# Side-chain replacements in an antibody Fv against a DUF3052 protein

The target is a DUF3052 domain-containing protein from Flavobacteriaceae: MSKTTKKLKLQQYSDIYILNKPESFDDTFKDISYSESIVTTSCVECALVFSQTKDEFINQMLTLFPRLLDHSVVWVFYPNDTSISEISKLHIELDWDFLGDYRLKPTKLIAIDNTWNAMKIKKIHV

The starting Fv has heavy (HC) and light (LC) variable domains: VH: QVQLVQSGAEVKKPGASVKVSCKASGYTFTDLAINWVRQATGQGLEWMGWMIPENGHTGYAQKFQGRVTMTRNTSISTAYMELSSLRSEDTAVYYCARKLEDDDYDDNNALDVWGQGTTVTVSS VL: QSVLTQPPSVSAAPGQKVTISCSGSSSNIGLENVYWYQQLPGTAPKLLIYSNNKRPSGIPDRFSGSKSGTSATLGITGLQTGDEADYYCGTSDLFRIGATVFGGGTKLTVL

Predicted complex (target, then binder):
Amino acid sequence: MSKTTKKLKLQQYSDIYILNKPESFDDTFKDISYSESIVTTSCVECALVFSQTKDEFINQMLTLFPRLLDHSVVWVFYPNDTSISEISKLHIELDWDFLGDYRLKPTKLIAIDNTWNAMKIKKIHV
Amino acid sequence: QVQLVQSGAEVKKPGASVKVSCKASGYTFTDLAINWVRQATGQGLEWMGWMIPENGHTGYAQKFQGRVTMTRNTSISTAYMELSSLRSEDTAVYYCARKLEDDDYDDNNALDVWGQGTTVTVSS
Amino acid sequence: QSVLTQPPSVSAAPGQKVTISCSGSSSNIGLENVYWYQQLPGTAPKLLIYSNNKRPSGIPDRFSGSKSGTSATLGITGLQTGDEADYYCGTSDLFRIGATVFGGGTKLTVL
């Protein structure tokens, strides 16, 4: 199991979805079973989503929202270089209105490597 | 035992910079974020920012944006906070603090281990 | 002016119970976990409560936390003279992941 798989505690999920994965991560997830499309599923318990722009992030979250359960977890992978990633700036100044409309919030930020961060998003249980 | 040990007291003139160090021991330094918090005499706690030791990524409070730089040297398990363009209002005790390791159910920004504090005095 | 409001001071006799309130809003305490810190005179803060009501290892169960709506409460029973300290509530900033907001602090006097 890779360091990334352990950090995200992916072993607890039977069905994992990884969307927009770059080839640089091919070896990272080789030891786990995952799907690269959510088109044929109605329920997503765990998704890893690679996004570099705010528009990509928003569009991907909009397709995921109808499939999320109360306990679902979404990890957003994004480059940590603010010169090339709008998401890097977003983790500091998150647009709460968008996520709040869907009762979601970021809850955790971890380093994946020198290039990538991952941000955990969960449903709000008020 | 988990411990954060900070550098000694500093006296500075207005306009100068100060760099405070925070050496971690008793845990894997790169596993948990380091936060910086300051406290002026007789005042409350003021959060300054966090730094992720593994990749050096930072998040600063708006008040300090442009004046603060948080860095680390992972080979010696040490975090640093540098505050520039010092003013008399920056006279305070500066603390480093480690983010509590989360579990999967509850994420929070609790600070479970604190350094002893570094007094920085800015006087003309 | 703090975003989280605490009474400036509270007092009670040894052996009694005291509560310390922390009032916020729907955008902080209403949506975020609450933590509590004890600061003894001349020392660094110490974490007493995290995740609203959980105690770190080594914190006695006479310290308790609760949260309701936009308010949180620290309860201390069996008061001891060594509990005389400043107490701060804290929570995450909803607009910035990883950021912390502190209350103004409450001075507990044990008479």
């Amino acid at each position: 199991m890779s360091k990334t798989t352990k950090k995200l505690k992916l072993q607890q999920y039977s069905d994992i979805y990884i969307l927009n994965k770059p080839e640089s991560f091919d070896d990272t997830f080789k030891d786990i079973s995952y799907s690269e499309s959510i088109v044929t599923t109605s329920c997503v318990e765990c998704a890893l989503v690679f996004s570099q722009t705010k528009d990509e992030f928003i569009n991907q979250m909009l397709t995921l929202f109808p499939r999320l359960l109360d306990h679902s977890v979404v990890w957003v992978f994004y480059p940590n270089d603010t010169s090339i990633s709008e998401i890097s700036k977003l983790h500091i100044e998150l647009d709460w209105d968008f996520l709040g409309d869907y009762r979601l919030k970021p809850t955790k930020l971890i380093a994946i490597d020198n290039t990538w961060n991952a941000m955990k998003i969960k449903k709000i249980h008020v | 035992q988990v411990q954060l040990v900070q550098s000694g007291a500093e006296v500075k003139k207005p306009g100068a910079s100060v760099k405070v160090s925070c050496k971690a021991s008793g845990y894997t330094f790169t596993d948990l974020a380091i936060n910086w918090v300051r406290q002026a005499t007789g005042q409350g706690l003021e959060w300054m920012g966090w730094m992720i030791p593994e990749n050096g990524h930072t998040g600063y409070a708006q008040k300090f944006q442009g004046r603060v730089t948080m860095t680390r040297n992972t080979s010696i398990s040490t975090a640093y906070m540098e505050l520039s363009s010092l003013r008399s209002e920056d006279t305070a005790v500066y603390y480093c603090a480690r983010k509590l390791e989360d579990d999967d159910y509850d994420d929070n920004n609790a600070l479970d281990v604190w350094g002893q504090g570094t007094t920085v005095t800015v006087s003309s | 002016q703090s975003v989280l409001t605490q009474p400036p001071s509270v007092s009670a006799a040894p052996g009694q119970k005291v509560t310390i309130s922390c009032s916020g809003s729907s955008s902080n305490i209403g949506l975020e976990n609450v933590y509590w810190y004890q600061q003894l005179p001349g020392t660094a803060p110490k974490l007493l409560i995290y995740s609203n009501n959980k105690r770190p290892s080594g914190i006695p169960d006479r310290f308790s936390g609760s949260k309701s709506g936009t308010s949180a409460t620290l309860g201390i029973t069996g008061l001891q003279t060594g509990d005389e300290a400043d107490y701060y509530c804290g929570t995450s900033d909803l607009f910035r992941i990883g950021a912390t907001v502190f209350g103004g602090g409450t001075k507990l006097t044990v008479l």

The site centres on a target strand running through Lys105, Pro106, Thr107, Lys108 and Leu109. Around it lie further lysines, nonpolar residues such as Met119, and the polar pair Asn80 and Asn117. Numbering is sequential along each chain; antibody residues carry HC or LC, and unprefixed residues belong to the target. Every structure and binding outcome here is computed rather than measured.

Each round is compared with the baseline, the best design so far, beginning with the starting Fv.

## Round 1: HC Asn55→Ile and LC Arg96→Ser

HC Asn55, in CDR-H2, hydrogen-bonds to Asn117, while LC Arg96, in CDR-L3, grazes Ile92. The variant is predicted to be a weaker binder than the baseline and is dropped.

HC Ile55 rests against Ala111 but cannot make the hydrogen bond, and LC Ser96 finds no lasting partner. Either replacement could be responsible.

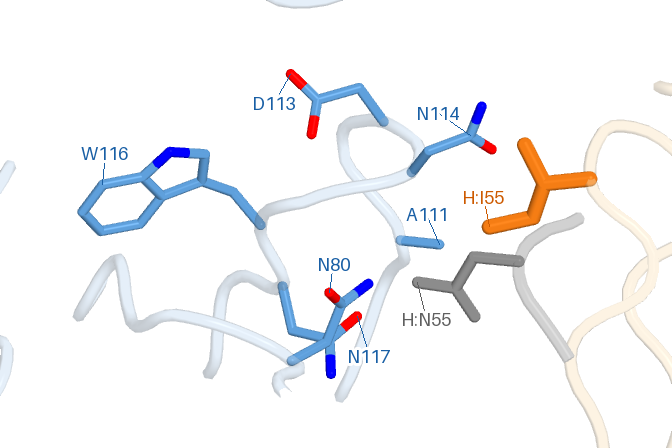
HC Asn55→Ile near Ala111 and Asn117, with the old side chain gray, the new one orange and target residues blue. Throughout, dashed lines are the polar contacts of just the one model drawn; the text counts only contacts that most of the models share.

## Round 2: HC Ile52→Tyr and HC Asp107→Leu

HC Ile52, in CDR-H2, lies against Leu109. HC Asp107, in CDR-H3, hydrogen-bonds to Thr107 and leans on Lys108. Predicted binding strength seems far lower than for the baseline, which stays.

The variant cannot be placed reliably on the target. Added bulk and the loss of a polar contact are both plausible causes.

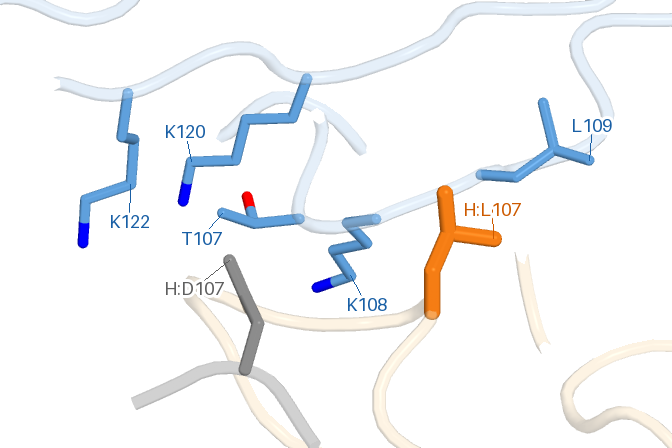
HC Asp107→Leu near Thr107 and Lys108, with the variant overlaid on the baseline pose.

## Round 3: HC Asp107→Leu

HC Asp107, the partner of Thr107 and Lys108, is now replaced alone. The complex is modelled as binding far less tightly, so the aspartate stays.

No dependable binding geometry emerges, even with HC Ile52 intact. Leucine probably suits this lysine-rich surface poorly, since its side chain offers neither negative charge nor a hydrogen-bond acceptor.

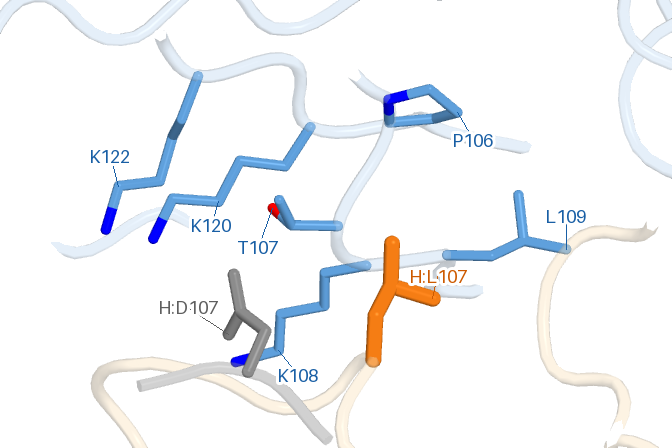
HC Asp107→Leu overlaid on the baseline pose, beside Thr107, Lys108 and Lys120.

## Round 4: HC Asn55→Asp

The HC Asn55 amide, which bonds to Asn117, becomes a carboxylate of similar shape. The prediction classes this replacement as strongly affinity-reducing, and it is discarded.

The new contacts are uncertain. Aspartate lacks the amide's hydrogen-bond donor and brings negative charge near Asp113, which suggests that shape alone is insufficient here.

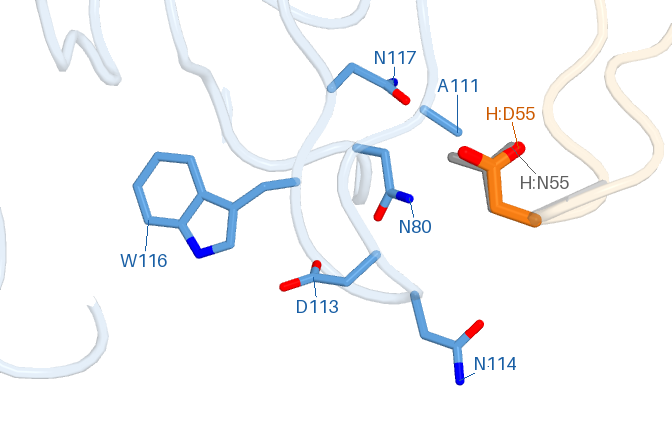
HC Asn55→Asp overlaid on the baseline pose, near Asp113 and Asn117.

## Round 5: LC Ile97→Phe

LC Ile97, in CDR-L3, sits among His91, Pro106, Lys108, Leu109 and Met119. The variant is predicted to be a stronger binder and becomes the baseline.

LC Phe97 keeps these neighbours except His91, adds Thr107 and Glu93, and forms a backbone-to-backbone hydrogen bond with Glu93. The Fv shifts, so that HC His57 also bonds to Glu93 and HC Asp107 leaves Lys108. The larger ring probably fills this partly nonpolar surface more completely.

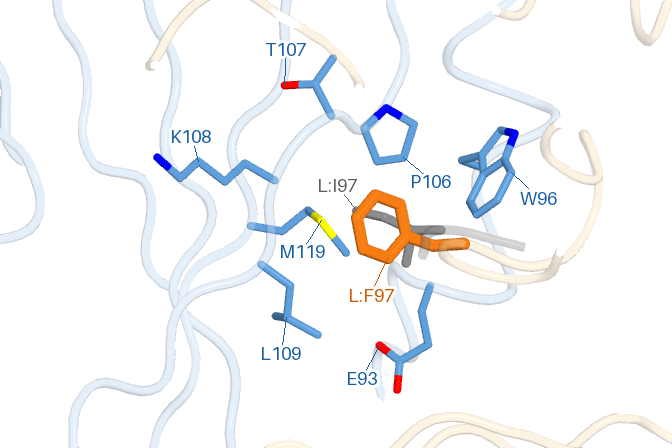
LC Ile97→Phe among Glu93, Pro106, Leu109 and Met119.

## Round 6: HC Asn55→Gln and LC Phe95→Thr

HC Asn55 now bonds to Asn117 and the Asp113 backbone while touching Ala111 and Asn114. LC Phe95, in CDR-L3, brushes Glu93, Leu94, Trp96 and Asp97. Computed binding strength seems far lower, and the baseline stands.

The model settles on no reliable arrangement. A longer amide may overshoot its partners, but the lost aromatic ring could also matter.

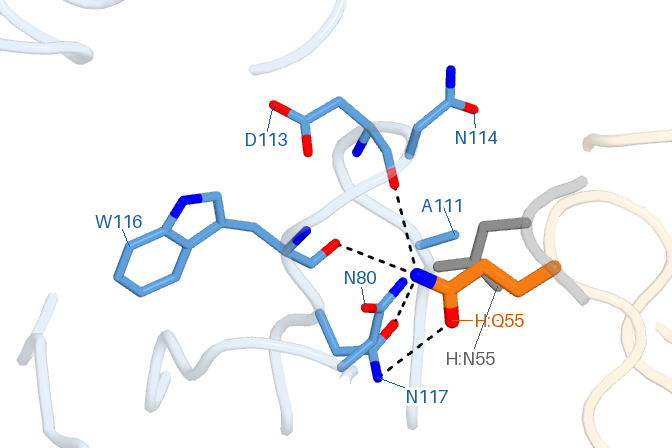
HC Asn55→Gln beside Asp113, Asn114 and Asn117.

## Round 7: HC Asn55→Ser and HC Asp104→Tyr

HC Asn55 links Asp113 and Asn117, while HC Asp104, in CDR-H3, forms salt bridges with Lys9 and Lys108. The complex is expected to bind far less tightly, and neither replacement is kept.

Its geometry is unresolved. Serine may be too short to span the same partners, and neutral tyrosine cannot form salt bridges; the two effects cannot be separated.

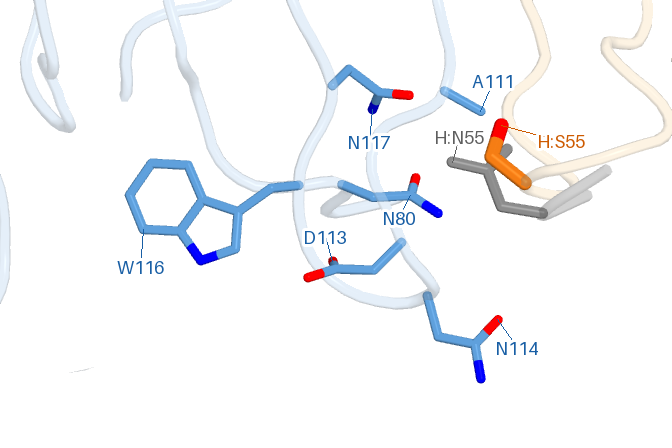
HC Asn55→Ser overlaid on the baseline pose, near Asp113 and Asn117.

## Round 8: LC Leu94→Phe

LC Leu94, in CDR-L3, makes only glancing contact with Trp96. The replacement is computed to be roughly affinity-neutral, so the baseline keeps leucine.

LC Phe94 lies against Gly100, Lys105 and Ile124, and LC Phe95 settles onto Asp97. The contacts do not explain why this extra packing brings no clear gain.

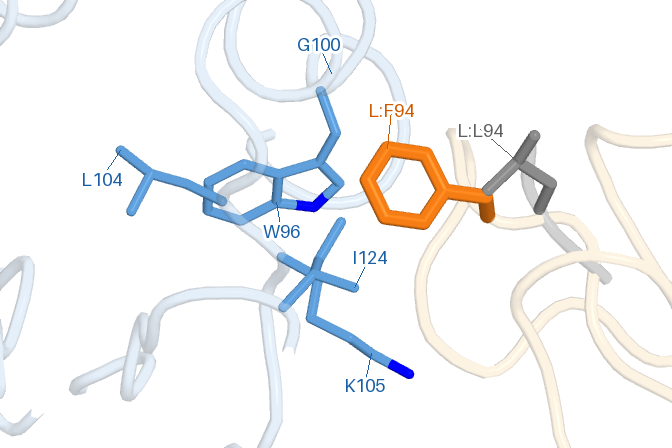
LC Leu94→Phe with Trp96, Gly100, Lys105 and Ile124.

## Round 9: HC Asn55→Asp and LC Leu94→His

HC Asn55 bonds to Asp113 and Asn117, whereas LC Leu94 just reaches Trp96. The variant is predicted to be a much weaker binder and is set aside.

Its contacts cannot be assigned with confidence. Round 4 makes the aspartate the likelier cause, although histidine may contribute.

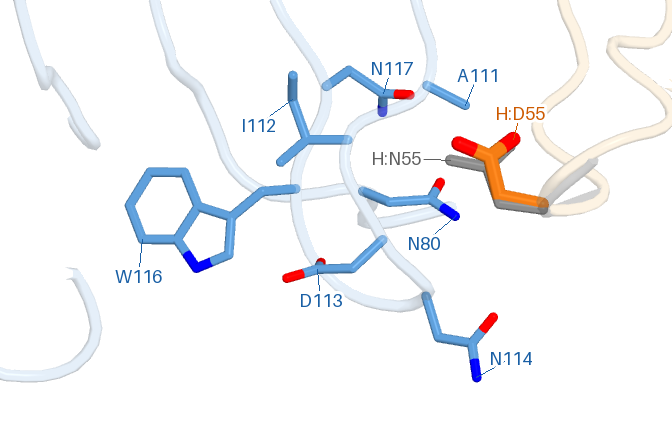
HC Asn55→Asp overlaid on the baseline pose, among Asn80, Asp113 and Asn117.

## Round 10: HC His57→Ala and LC Arg96→Ser

HC His57, in CDR-H2, hydrogen-bonds to Asn80 and Glu93 and touches Asn117. LC Arg96 now rests on Leu94. Modelled binding strength seems lower, leaving the baseline unchanged.

Neither small side chain holds a contact. The Fv shifts, and HC Asp107 regains Lys108 and forms a salt bridge with Lys120, apparently too little to offset the losses.

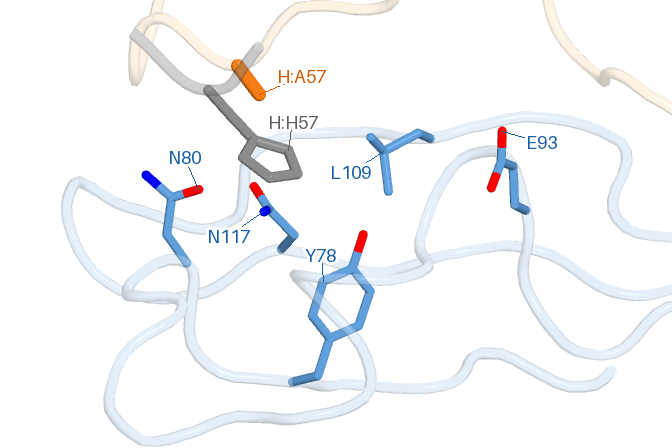
HC His57→Ala near Asn80, Glu93 and Asn117.

## Round 11: HC Glu54→Gln and LC Glu32→Tyr

HC Glu54, in CDR-H2, forms salt bridges with Lys3 and Lys7 and touches Ala111. LC Glu32, in CDR-L1, pairs with Lys105. The complex is predicted to bind more tightly, and both replacements enter the baseline.

HC Gln54 keeps Ala111 and hydrogen-bonds to Lys7, while LC Tyr32 bonds to the Pro106 backbone. As the Fv moves, HC Trp50 gains His91 and LC Phe95 gains Asp97, but HC Asn55 loses Ala111, HC His57 loses Glu93 and LC Phe97 loses Leu109. Exposed salt bridges often barely repay the cost of shedding water, which may favor neutral partners here. Neither replacement can be credited alone.

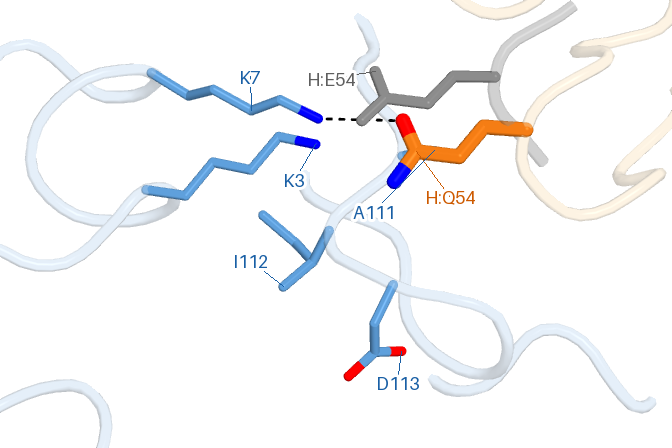
HC Glu54→Gln beside Lys3, Lys7 and Ala111.

## Round 12: HC His57→Gln

HC His57 now hydrogen-bonds to Tyr78 and Asn80 and fits against both, along with Ser88 and Asn117. The prediction classes the replacement as affinity-reducing, so histidine stays.

HC Gln57 only skims the target. HC Trp50 trades His91 for Glu93, and HC Asp102 loses a salt bridge to Lys108, although HC Asp103 gains backbone hydrogen bonds. A flexible amide probably cannot reproduce the ring's fit.

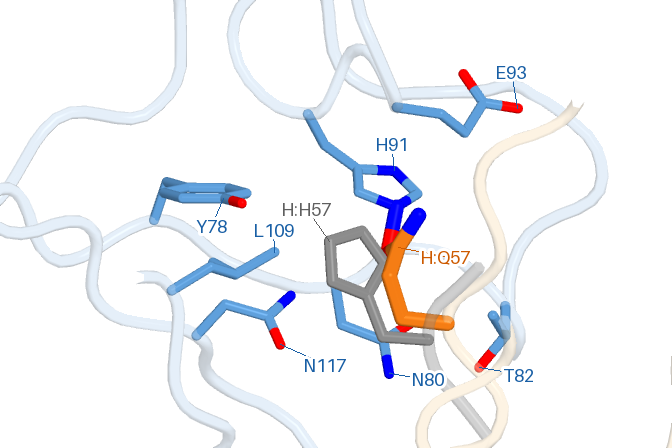
HC His57→Gln near Tyr78, Asn80 and Asn117.

## Round 13: HC Ile52→Val and LC Phe97→Leu

HC Ile52 touches Leu109, and LC Phe97 covers Pro106, Thr107, Lys108 and Met119. The variant is modelled as a weaker binder and is not retained.

HC Val52 merely grazes Ala111, and LC Leu97 keeps only Pro106 and Met119. Although LC Leu94 gains packing, one or both smaller side chains probably leave the interface underfilled.

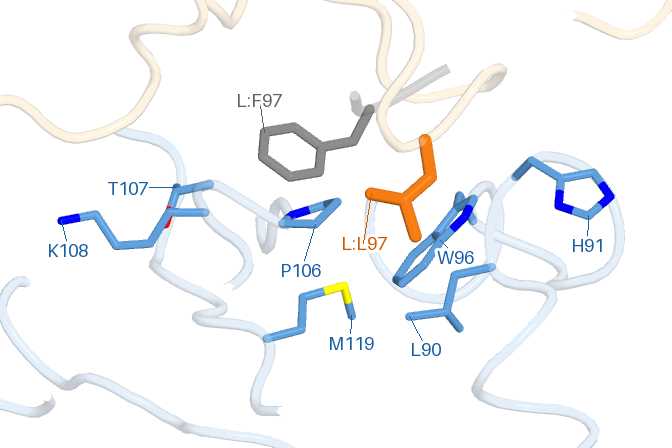
LC Phe97→Leu among Pro106, Thr107, Lys108 and Met119.

## Round 14: LC Leu31→Phe

LC Leu31, in CDR-L1, rests on Ile124 and bonds through its backbone to Lys105. Predicted binding strength seems lower, so leucine remains.

LC Phe31 keeps both contacts and also presses against Lys105, which LC Leu94 no longer touches. Elsewhere, HC Trp47 gains Ile92. These exchanges do not clearly explain the decline.

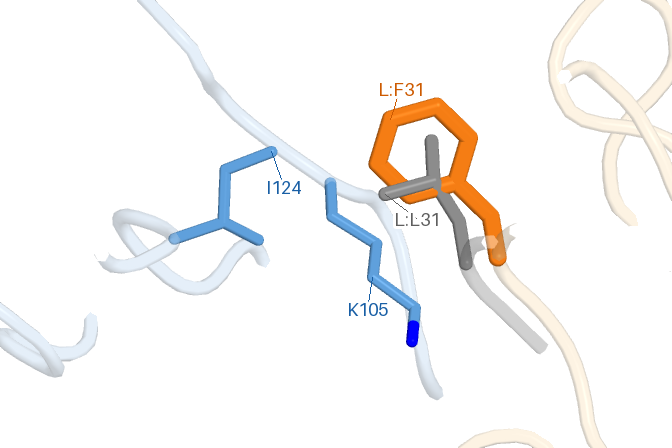
LC Leu31→Phe beside Lys105 and Ile124.

## Round 15: HC His57→Arg and LC Leu94→Phe

HC His57 bonds to Tyr78 and Asn80, and LC Leu94 lies against Lys105. The complex is computed to bind far less tightly, and the baseline is kept.

In a shifted pose, HC Arg57 touches only Asn80, while LC Phe94 meets His91, Trp96 and Pro106. HC Trp50 loses His91, HC Gln54 loses Lys7 and HC Asp102 loses Lys108. The long, charged arginine is the likelier cause, since LC Leu94→Phe alone changes little, albeit on an earlier baseline.

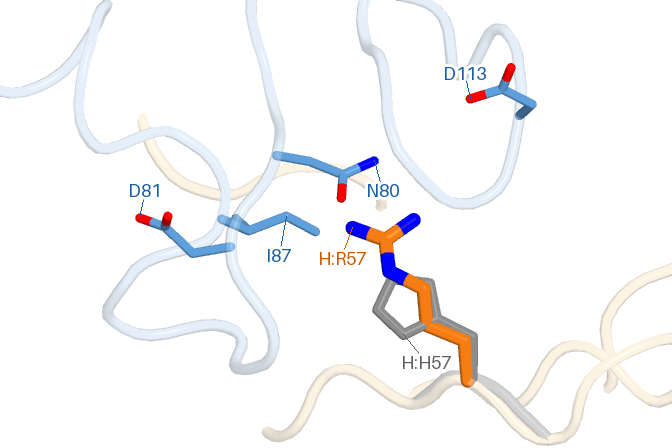
HC His57→Arg near Asn80 and Asp81, with the baseline Fv overlaid on the new pose.

## What the target wants from a binder

The best design carries LC Ile97→Phe, HC Glu54→Gln and LC Glu32→Tyr: VH: QVQLVQSGAEVKKPGASVKVSCKASGYTFTDLAINWVRQATGQGLEWMGWMIPQNGHTGYAQKFQGRVTMTRNTSISTAYMELSSLRSEDTAVYYCARKLEDDDYDDNNALDVWGQGTTVTVSS VL: QSVLTQPPSVSAAPGQKVTISCSGSSSNIGLYNVYWYQQLPGTAPKLLIYSNNKRPSGIPDRFSGSKSGTSATLGITGLQTGDEADYYCGTSDLFRFGATVFGGGTKLTVL

It is predicted to bind far more strongly than the starting Fv, with moderate confidence in the modelled interface.

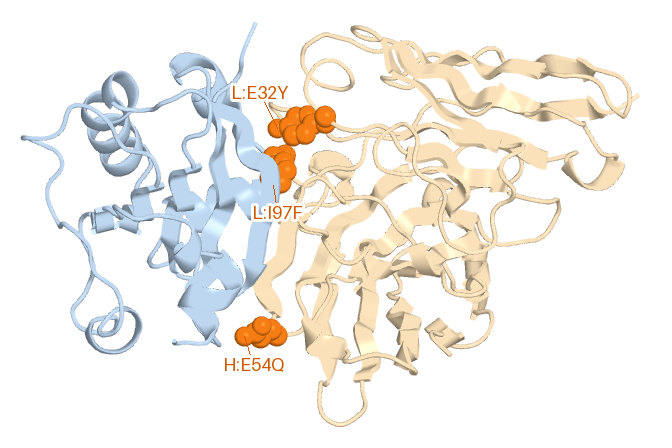
The final complex, with the target pale blue, the Fv pale orange and the side chains that differ from the start as orange spheres.

The predictions favor nonpolar packing along the central strand, with LC Phe97 over Pro106 to Lys108 and Met119, and HC Trp50 and HC Ile52 on Leu109. The adjoining polar patch suits the short amide of HC Asn55, which bonds to Asn117 and the Asp113 and Trp116 backbones, and the ring of HC His57 at Tyr78 and Asn80.

They also favor an acidic CDR-H3, where HC Asp102, HC Asp104 and HC Asp106 together engage Lys9, Lys108 and Lys120. HC Asp107 matters at least in the starting design. Yet not every lysine needs an acid, since the neutral hydrogen-bonding residues HC Gln54 and LC Tyr32 are preferred as a pair.

The predictions argue against aspartate at HC 55, leucine at HC 107, loss of the HC 57 ring, phenylalanine at LC 31, and shrinking HC 52 and LC 97 together.